Side-chain changes in a nanobody against a DUF3806 protein

The surface this nanobody covers is built mostly from helices, with some strand and loop alongside, and it mixes acidic, polar and hydrophobic side chains. It belongs to the target, a DUF3806 domain-containing protein from Alteromonadaceae. The starting nanobody reaches it with all three binding loops, CDR1, CDR2 and CDR3.

Target sequence: MTPKELEELMSDCAENAVKTAKDEFDVTLDFSKQSIANVDDLLLSFIDKYHDQALENEAVFTLCNIFGAYTGETMRRFVDNSQWIYDQSNPNAPYVLLGVGENTYAFAGICYERLVNNSETSVQEYFTKALANHQ

Starting nanobody: QVQLVESGGGLVQAGGSLRLSCAASGIPVTLSSMAWYRQDPGKQRALVARIRLSGKTVYDDSVKGRFTISRDNAKNTVHLQMNSLKPEDTAVYYCNAKDPVSQREYWGQGTQVTVSS

Predicted structure:
């Protein structure tokens, strides 16, 4: 995947998060810092809503990439010199990172941690700390 | 397991309409790039219509203005409304889903559309 294709894909994912939040849950995502608190809740609400549909692991990864893209695109509004990075070191589980300067941030990975391993893991807390590194 | 099941194909006279449906299981259609492809005998599958994650749609020039792709999130289904059908629209139509990051593709079994003159 070329860098241009990845940037377009991440933008599409973030727009999908906005539409999904509004259409499915009547939640407004407006790319504000405050809206990231809603991401924590939206992740759990989506899983609860689709619990009976036996979502495959692929759908869980997709959900995390979509809301991770929203979170990363929100951060990009408040920092300079950012780019998405496509990591294929494991070809069965490629993932995305937001690069800002010399730092990388795993917003999709934090979404996954919250959903799968520890529901006390906060996307908002991670976002706030990530942003503080560049203020 | 991710599955896509097409329906709604058949025989129709030129100028008529068909509505193709693609029922998805294992993934929400609202979180996927969904598309319809066609395959002519002896040719590779060709894109007919795509609805991107953003909701933006892309159409092959030959069907623009006649075909409409849409999602029904409540039924986890994607549709292709095919209007003003022509004999050259005769083909097997396939539903396609593409995971945004892994780029993995899923295909249905196809549904035959036959347009008689």
């Amino acid at each position: 995947m070329t860098p241009k294709e990845l940037e377009e894909l991440m933008s599409d994912c973030a727009e999908n998060a906005v539409k999904t939040a509004k259409d499915e849950f009547d939640v407004t995502l407006d790319f504000s810092k405050q809206s990231i608190a809603n991401v924590d809740d939206l992740l759990l609400s989506f899983i609860d809503k689709y619990h009976d549909q036996a979502l495959e692991n692929e759908a869980v990864f997709t959900l995390c990439n979509i809301f991770g893209a929203y979170t990363g695109e929100t951060m990009r509004r408040f920092v300079d010199n950012s780019q998405w990075i496509y990591d294929q070191s494991n070809p069965n589980a490629p993932y995305v990172l937001l690069g800002v300067g010399e730092n990388t941030y795993a917003f999709a990975g934090i979404c996954y941690e919250r959903l799968v391993n520890n529901s006390e893991t906060s996307v908002q807390e991670y976002f706030t700390k990530a942003l503080a590194n560049h203020q | 397991q991710v599955q896509l099941v097409e329906s709604g194909g058949g025989l129709v006279q030129a100028g008529g309409s068909l509505r193709l449906s693609c029922a998805a299981s294992g993934i929400p259609v609202t979180l996927s790039s969904m598309a319809w492809y066609r395959q002519d005998p002896g040719k590779q599958r060709a894109l007919v219509a795509r609805i991107r994650l953003s909701g933006k749609t892309v159409y092959d020039d030959s069907v623009k203005g006649r075909f409409t792709i849409s999602r029904d999130n409540a039924k986890n289904t994607v549709h292709l409304q095919m209007n003003s059908l022509k004999p050259e629209d005769t083909a097997v139509y396939y539903c396609n889903a593409k995971d945004p990051v892994s780029q993995r593709e899923y295909w249905g079994q196809g549904t035959q559309v036959t347009v008689s003159s």

Every structure and every shift in binding described here is a computed prediction, with no measurement behind it. Changes are always made in the binder, and each variant is built from the best design so far and compared with it.

1. Consider Arg104Lys, in CDR3. It leaves predicted binding about the same. The arginine forms a salt bridge with target Glu58, whereas lysine, despite its matching charge, finds no lasting partner. Losing the bridge at so little cost suggests that it contributes little. The starting design stays in place.

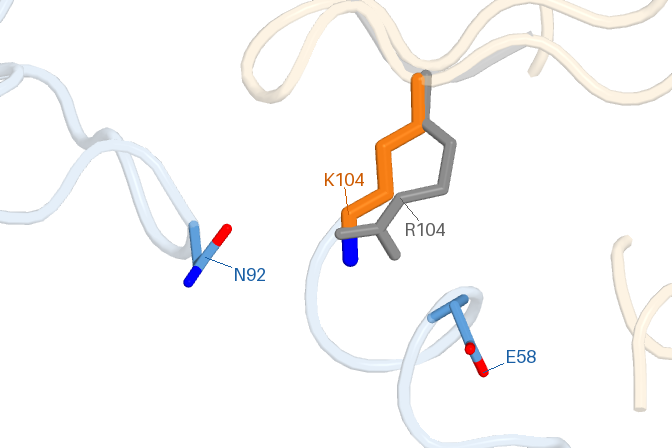
Arg104Lys, with the old side chain in gray, the new one in orange, and target Glu58 and Asn92 in blue. Throughout, dashed lines are the polar contacts of just the one model drawn; some don't hold up in repeat predictions, and the text doesn't count them.

2. After Arg52His, in CDR2, modelled binding moves sharply downward. Arginine pairs with target Asp12, and with histidine the nanobody cannot be placed reliably on the target. Histidine is shorter and mostly uncharged at neutral pH, so it probably lacks both the reach and the charge for this salt bridge. The binder keeps Arg52.

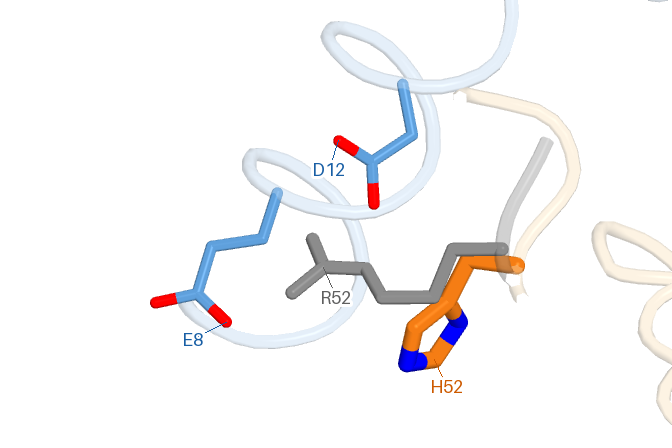
Arg52His beside target Glu8 and Asp12.

3. Relative to the best design so far, Pro100Ser + Val101Leu makes the predicted interaction much weaker. In CDR3, the proline rests against target Leu9, Cys13 and Thr62. The valine meets target Asn65, Tyr95 and Val96, while its backbone hydrogen-bonds to target Tyr86. The variant yields no trustworthy complex and is dropped. Serine may loosen the loop and leucine may crowd its site, but their effects cannot be separated.

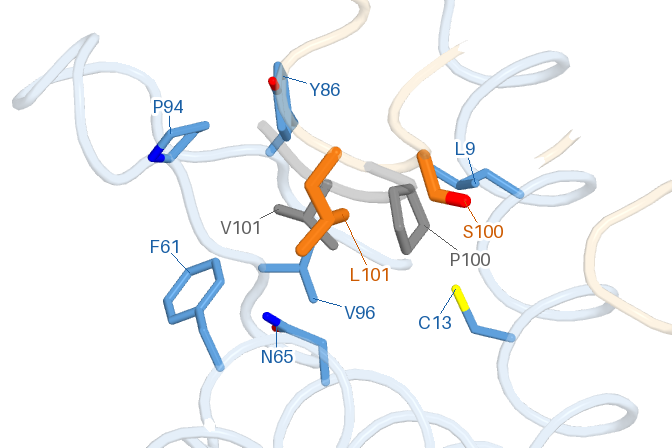
Pro100Ser + Val101Leu among target Leu9, Cys13, Asn65, Tyr86 and Val96.

4. The Pro100Val + Val101Leu variant's computed hold on the target is far looser. Again no dependable arrangement replaces the original CDR3 contacts, and the pair is discarded. Keeping binder position 100 hydrophobic is therefore not enough with leucine next door. The cause could be the missing proline ring, which restrains the backbone, the larger neighbour, or both.

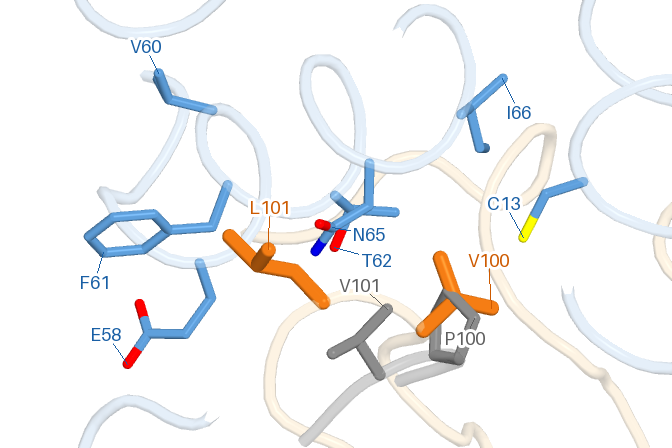
Pro100Val + Val101Leu laid onto the earlier design's pose, near target Cys13, Phe61, Thr62 and Asn65.

5. Take Leu31His, in CDR1. It is predicted to hurt binding badly. Leucine sits against a hydrophobic cluster of target Phe46, Leu63 and Ile66, and with histidine the binding geometry becomes uncertain. A flat, polar ring is probably a poor match for a patch that offers its nitrogens little to bond with. The leucine stays.

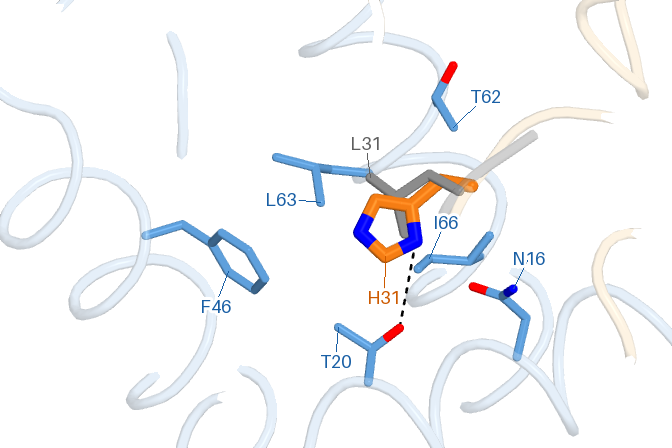
Leu31His facing target Phe46, Leu63 and Ile66.

6. With Thr30Gly + Leu31Arg, binding in the model falls steeply. Beforehand, the threonine's backbone hydrogen-bonds to target Asn16 and the leucine covers the hydrophobic cluster. Afterwards, no contacts can be assigned with confidence. Burying a charge among nonpolar groups is usually costly, and glycine may also make the loop too flexible. Neither change is kept.

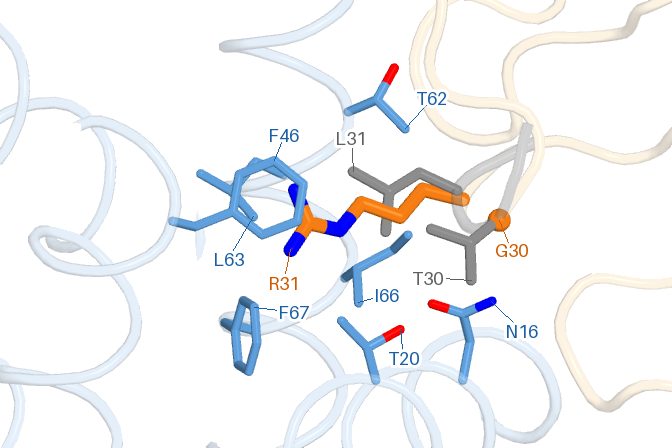
Thr30Gly + Leu31Arg overlaid on the earlier pose, with target Asn16, Phe46, Leu63 and Ile66.

7. Leu31Ala + Arg104Ile is expected to make the interaction much weaker. The pair removes the side chains that meet the target's hydrophobic cluster and its Glu58, and no convincing complex emerges. Since the salt bridge seemed dispensable in variant 1, the likelier cause is that alanine is too small to fill the leucine's place, although isoleucine may share the blame. The variant is set aside.

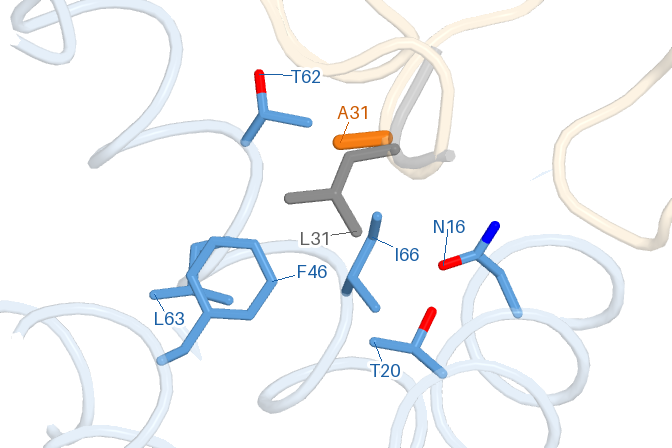
Leu31Ala placed on the earlier pose, near target Phe46, Leu63 and Ile66.

8. Judged against the best design so far, the Thr30Asp variant has a far looser predicted hold. Threonine bonds to target Asn16 through its backbone, which aspartate could also do, yet the variant has no well-defined position on the target. The new negative charge may be unwelcome near target Glu24, or it may disturb the loop's shape. The starting design remains the reference.

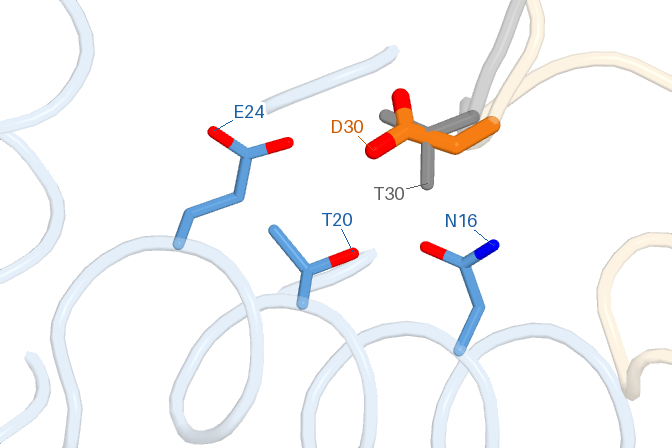
Thr30Asp superimposed on the earlier pose, with target Asn16, Thr20 and Glu24.

9. Now consider Ser32Leu + Lys56Arg. The pair helps predicted binding. Neither original residue has a steady partner on the target, nor does the new leucine in CDR1, but the arginine in CDR2 forms salt bridges with target Asp12 and Glu15. Elsewhere, binder Ile27 and Leu31 gain contact with target Thr62, binder Asn73 hydrogen-bonds to target Glu24, and binder Val101 leaves target Val96. The bridges are a tempting explanation, but the leucine could be acting through loop shape. Both changes are carried forward.

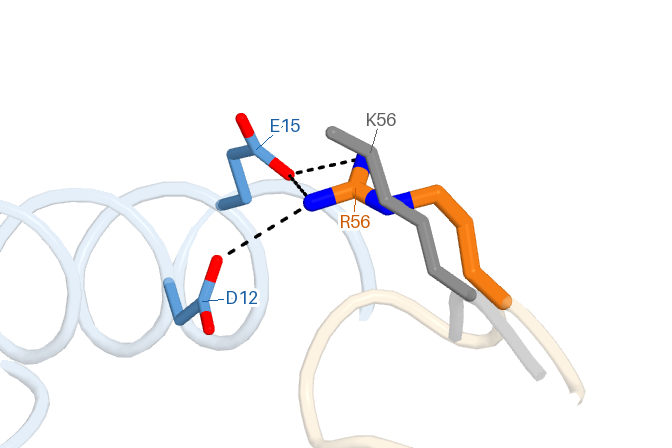
Lys56Arg with target Asp12 and Glu15.

10. After Pro28Leu, in CDR1, modelled binding moves upward. Both side chains lie against target Phe46, Tyr50 and Leu55, so the longer, more flexible leucine may simply fit that hydrophobic patch better. In CDR3, binder Pro100 picks up target Leu9 and binder Val101 picks up target Tyr95 and Val96. Meanwhile binder Ile27 loses target Ala59 and Thr62, and the bond to target Glu24 disappears. This becomes the best design so far.

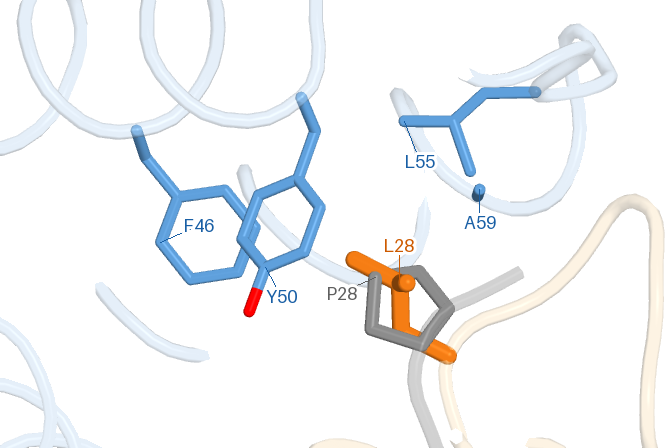
Pro28Leu beside target Phe46, Tyr50, Leu55 and Ala59.

11. Relative to that design, Leu32Met makes the computed interaction much weaker. Leucine only grazes target Thr62 and methionine has no persistent contact, so direct contacts hardly explain the size of the drop. The effect may be indirect: binder Val2, Pro100 and Val101 lose target Glu56, Leu9 and Tyr95 respectively, although binder Ser102 gains target Pro94. The binder retains Leu32.

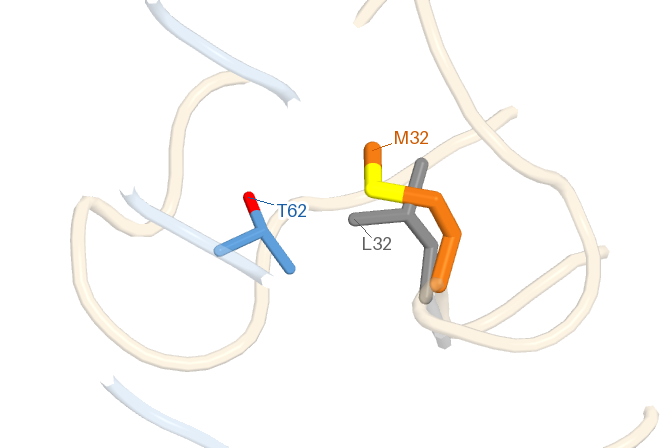
Leu32Met near target Thr62.

12. The Leu31Gln + Arg104Tyr variant is predicted to hold the target more loosely. Glutamine still touches target Phe46 and Ile66 but gives up target Leu63, and tyrosine offers nothing in place of the bridge to target Glu58. A polar amide on a hydrophobic patch is a plausible cause, consistent with the earlier changes at this position, though the pairing prevents a firm assignment. Both changes are dropped.

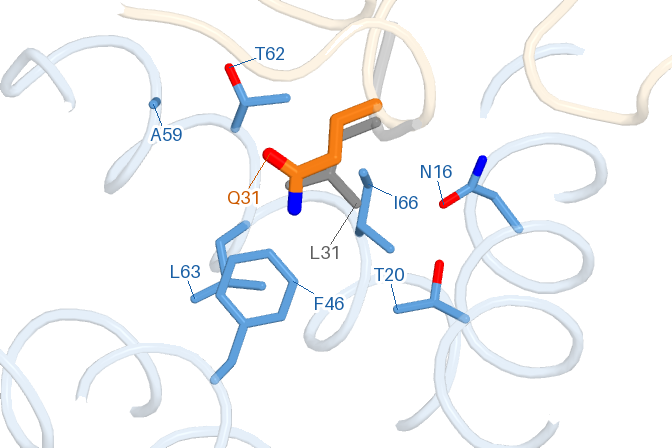
Leu31Gln among target Phe46, Thr62, Leu63 and Ile66.

13. Turn to Asp99Leu, in CDR3. It improves binding in the model. The aspartate's hydrogen bond to target Thr62 gives way to leucine packing against target Glu58. That glutamate also gains contact with binder Val2 and a hydrogen bond from binder Tyr106, while binder Pro100 loses target Leu9. Removing a negative charge beside an acidic residue probably outweighs the lost hydrogen bond. The change joins the best design so far.

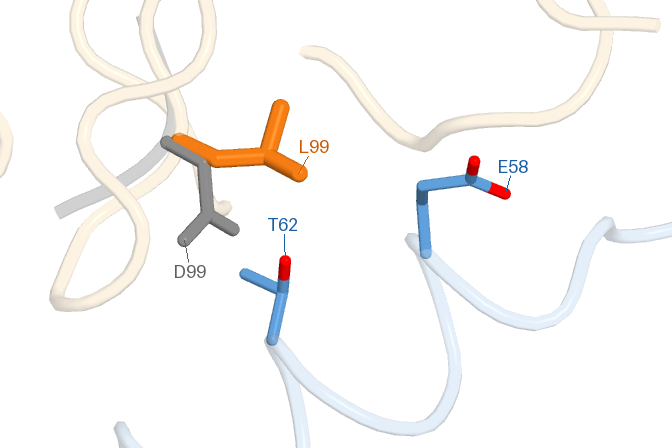
Asp99Leu with target Glu58 and Thr62.

14. With Val101Phe, predicted binding drops a long way. The ring reaches target Leu9, Met10 and Cys13 and keeps the valine's partners except target Tyr95. Binder Ser54 also gains target Asp12, but binder Pro100 loses target Cys13, and binder Val2 loses target Glu56 and Glu58. The bulky ring seems to win its contacts by displacing other parts of the binder. Valine stays.

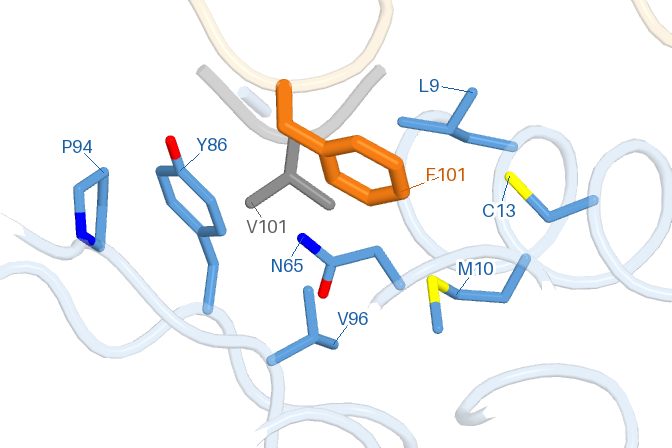
Val101Phe among target Leu9, Met10, Cys13, Asn65, Tyr86 and Val96.

15. Ser54Arg, in CDR2, makes the modelled interaction neither clearly stronger nor weaker. Serine just brushes target Asp12, Glu15 and Lys19. Arginine lies along both acidic residues, forms a salt bridge with the aspartate and hydrogen-bonds to target Ser11. The cost of immobilizing a long side chain and stripping away its water may cancel those gains. The change is not adopted.

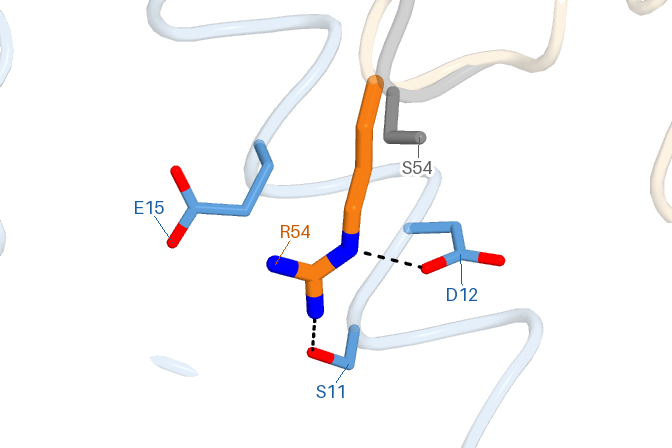
Ser54Arg beside target Ser11, Asp12 and Glu15.

16. Against the best design so far, the Arg56Lys + Leu99Val variant's expected hold is about equally firm. By this stage binder Arg56 has no stable target contact, and lysine makes none either, which casts doubt on the lasting value of the bridges in variant 9. Valine meets target Glu58 as leucine does, though binder Val2 loses that contact. Either nonpolar residue appears to serve, and the design keeps Arg56 and Leu99.

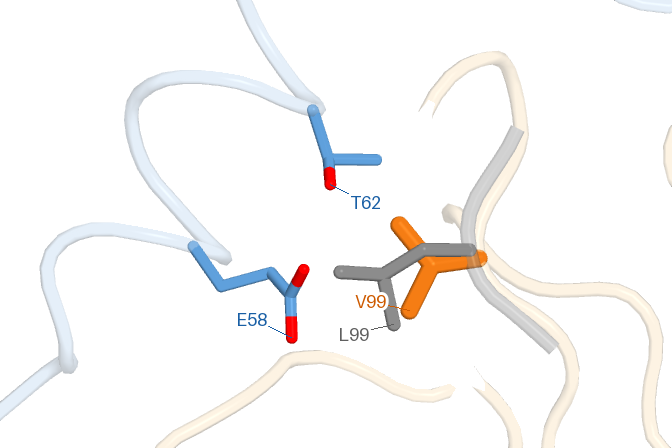
Leu99Val near target Glu58 and Thr62.

17. Look at Val101Ala. It hurts predicted binding. Alanine preserves the backbone bond to target Tyr86 and the contact with target Asn65, but no longer reaches target Tyr95 and Val96. Together with the phenylalanine result, this suggests a site with a narrow size preference that valine meets. The change is rejected.

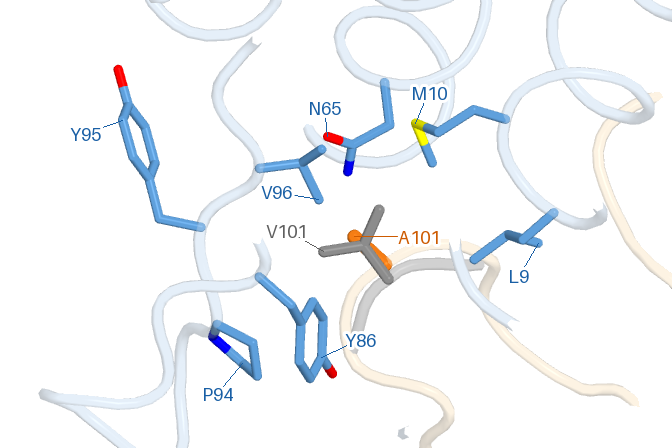
Val101Ala with target Asn65, Tyr86, Tyr95 and Val96.

18. After Leu28Arg + Ser54Ala, computed binding rises. Arginine keeps the leucine's contacts with target Phe46, Tyr50 and Leu55 and adds a hydrogen bond to target Gln53, plausibly using its hydrocarbon stem for packing and its tip for bonding. Alanine settles against target Glu15, which serine only skimmed. Binder Val2 and Tyr106 lose target Glu58, and binder Leu53 loses its packing against target Asn16. Neither change can be credited alone, and both are kept.

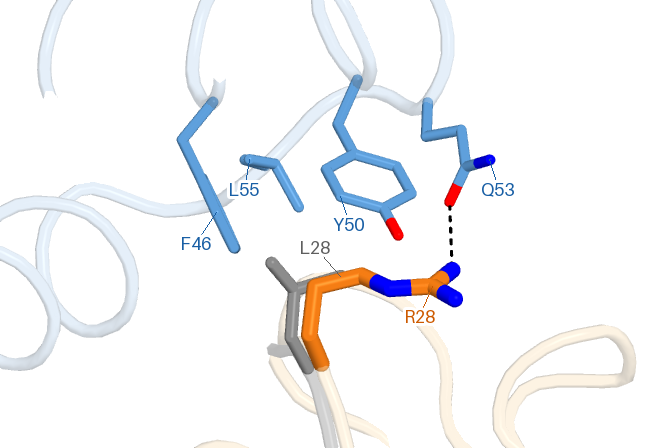
Leu28Arg beside target Phe46, Tyr50, Gln53 and Leu55.

The best design overall is variant 18, which differs from the start by Pro28Arg + Ser32Leu + Ser54Ala + Lys56Arg + Asp99Leu. It is predicted to bind far better than the starting nanobody, and its interface is modelled with confidence.

Final nanobody: QVQLVESGGGLVQAGGSLRLSCAASGIRVTLLSMAWYRQDPGKQRALVARIRLAGRTVYDDSVKGRFTISRDNAKNTVHLQMNSLKPEDTAVYYCNAKLPVSQREYWGQGTQVTVSS

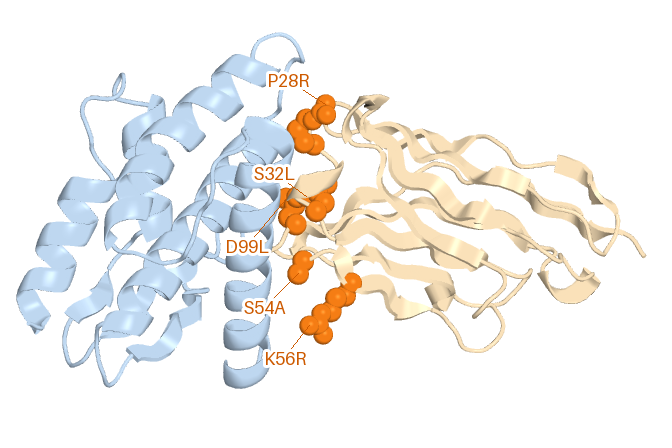
The whole final complex, with the target in pale blue, the binder in pale orange and the side chains that differ from the start as orange spheres.

For this target, the predictions favor a binder with well-fitted nonpolar anchors in CDR1 and CDR3 and a positive charge in CDR2. The anchors are binder Leu31, against target Phe46, Leu63 and Ile66, and binder Val101, against target Asn65, Tyr95 and Val96. Binder Pro100 is worth keeping too, although it is never changed alone. The charge comes from binder Arg52, which in the final complex pairs with target Glu8 and Asp12.

Around that core, the predictions favor a side chain with a substantial hydrocarbon portion at binder position 28, leucine or arginine, to cover target Phe46, Tyr50 and Leu55. At binder position 99 they prefer leucine or valine beside target Glu58. Binder Thr30 and Leu32 are best retained, even though their direct contacts say little about why. Binder positions 54, 56 and 104 look more tolerant, and a salt bridge there is no guarantee of better predicted binding.

The binder changes that the predictions discourage are histidine at position 52, aspartate at 30 or 99, methionine at 32, a side chain much larger or smaller than valine at 101, and probably any polar, charged or very small replacement at 31.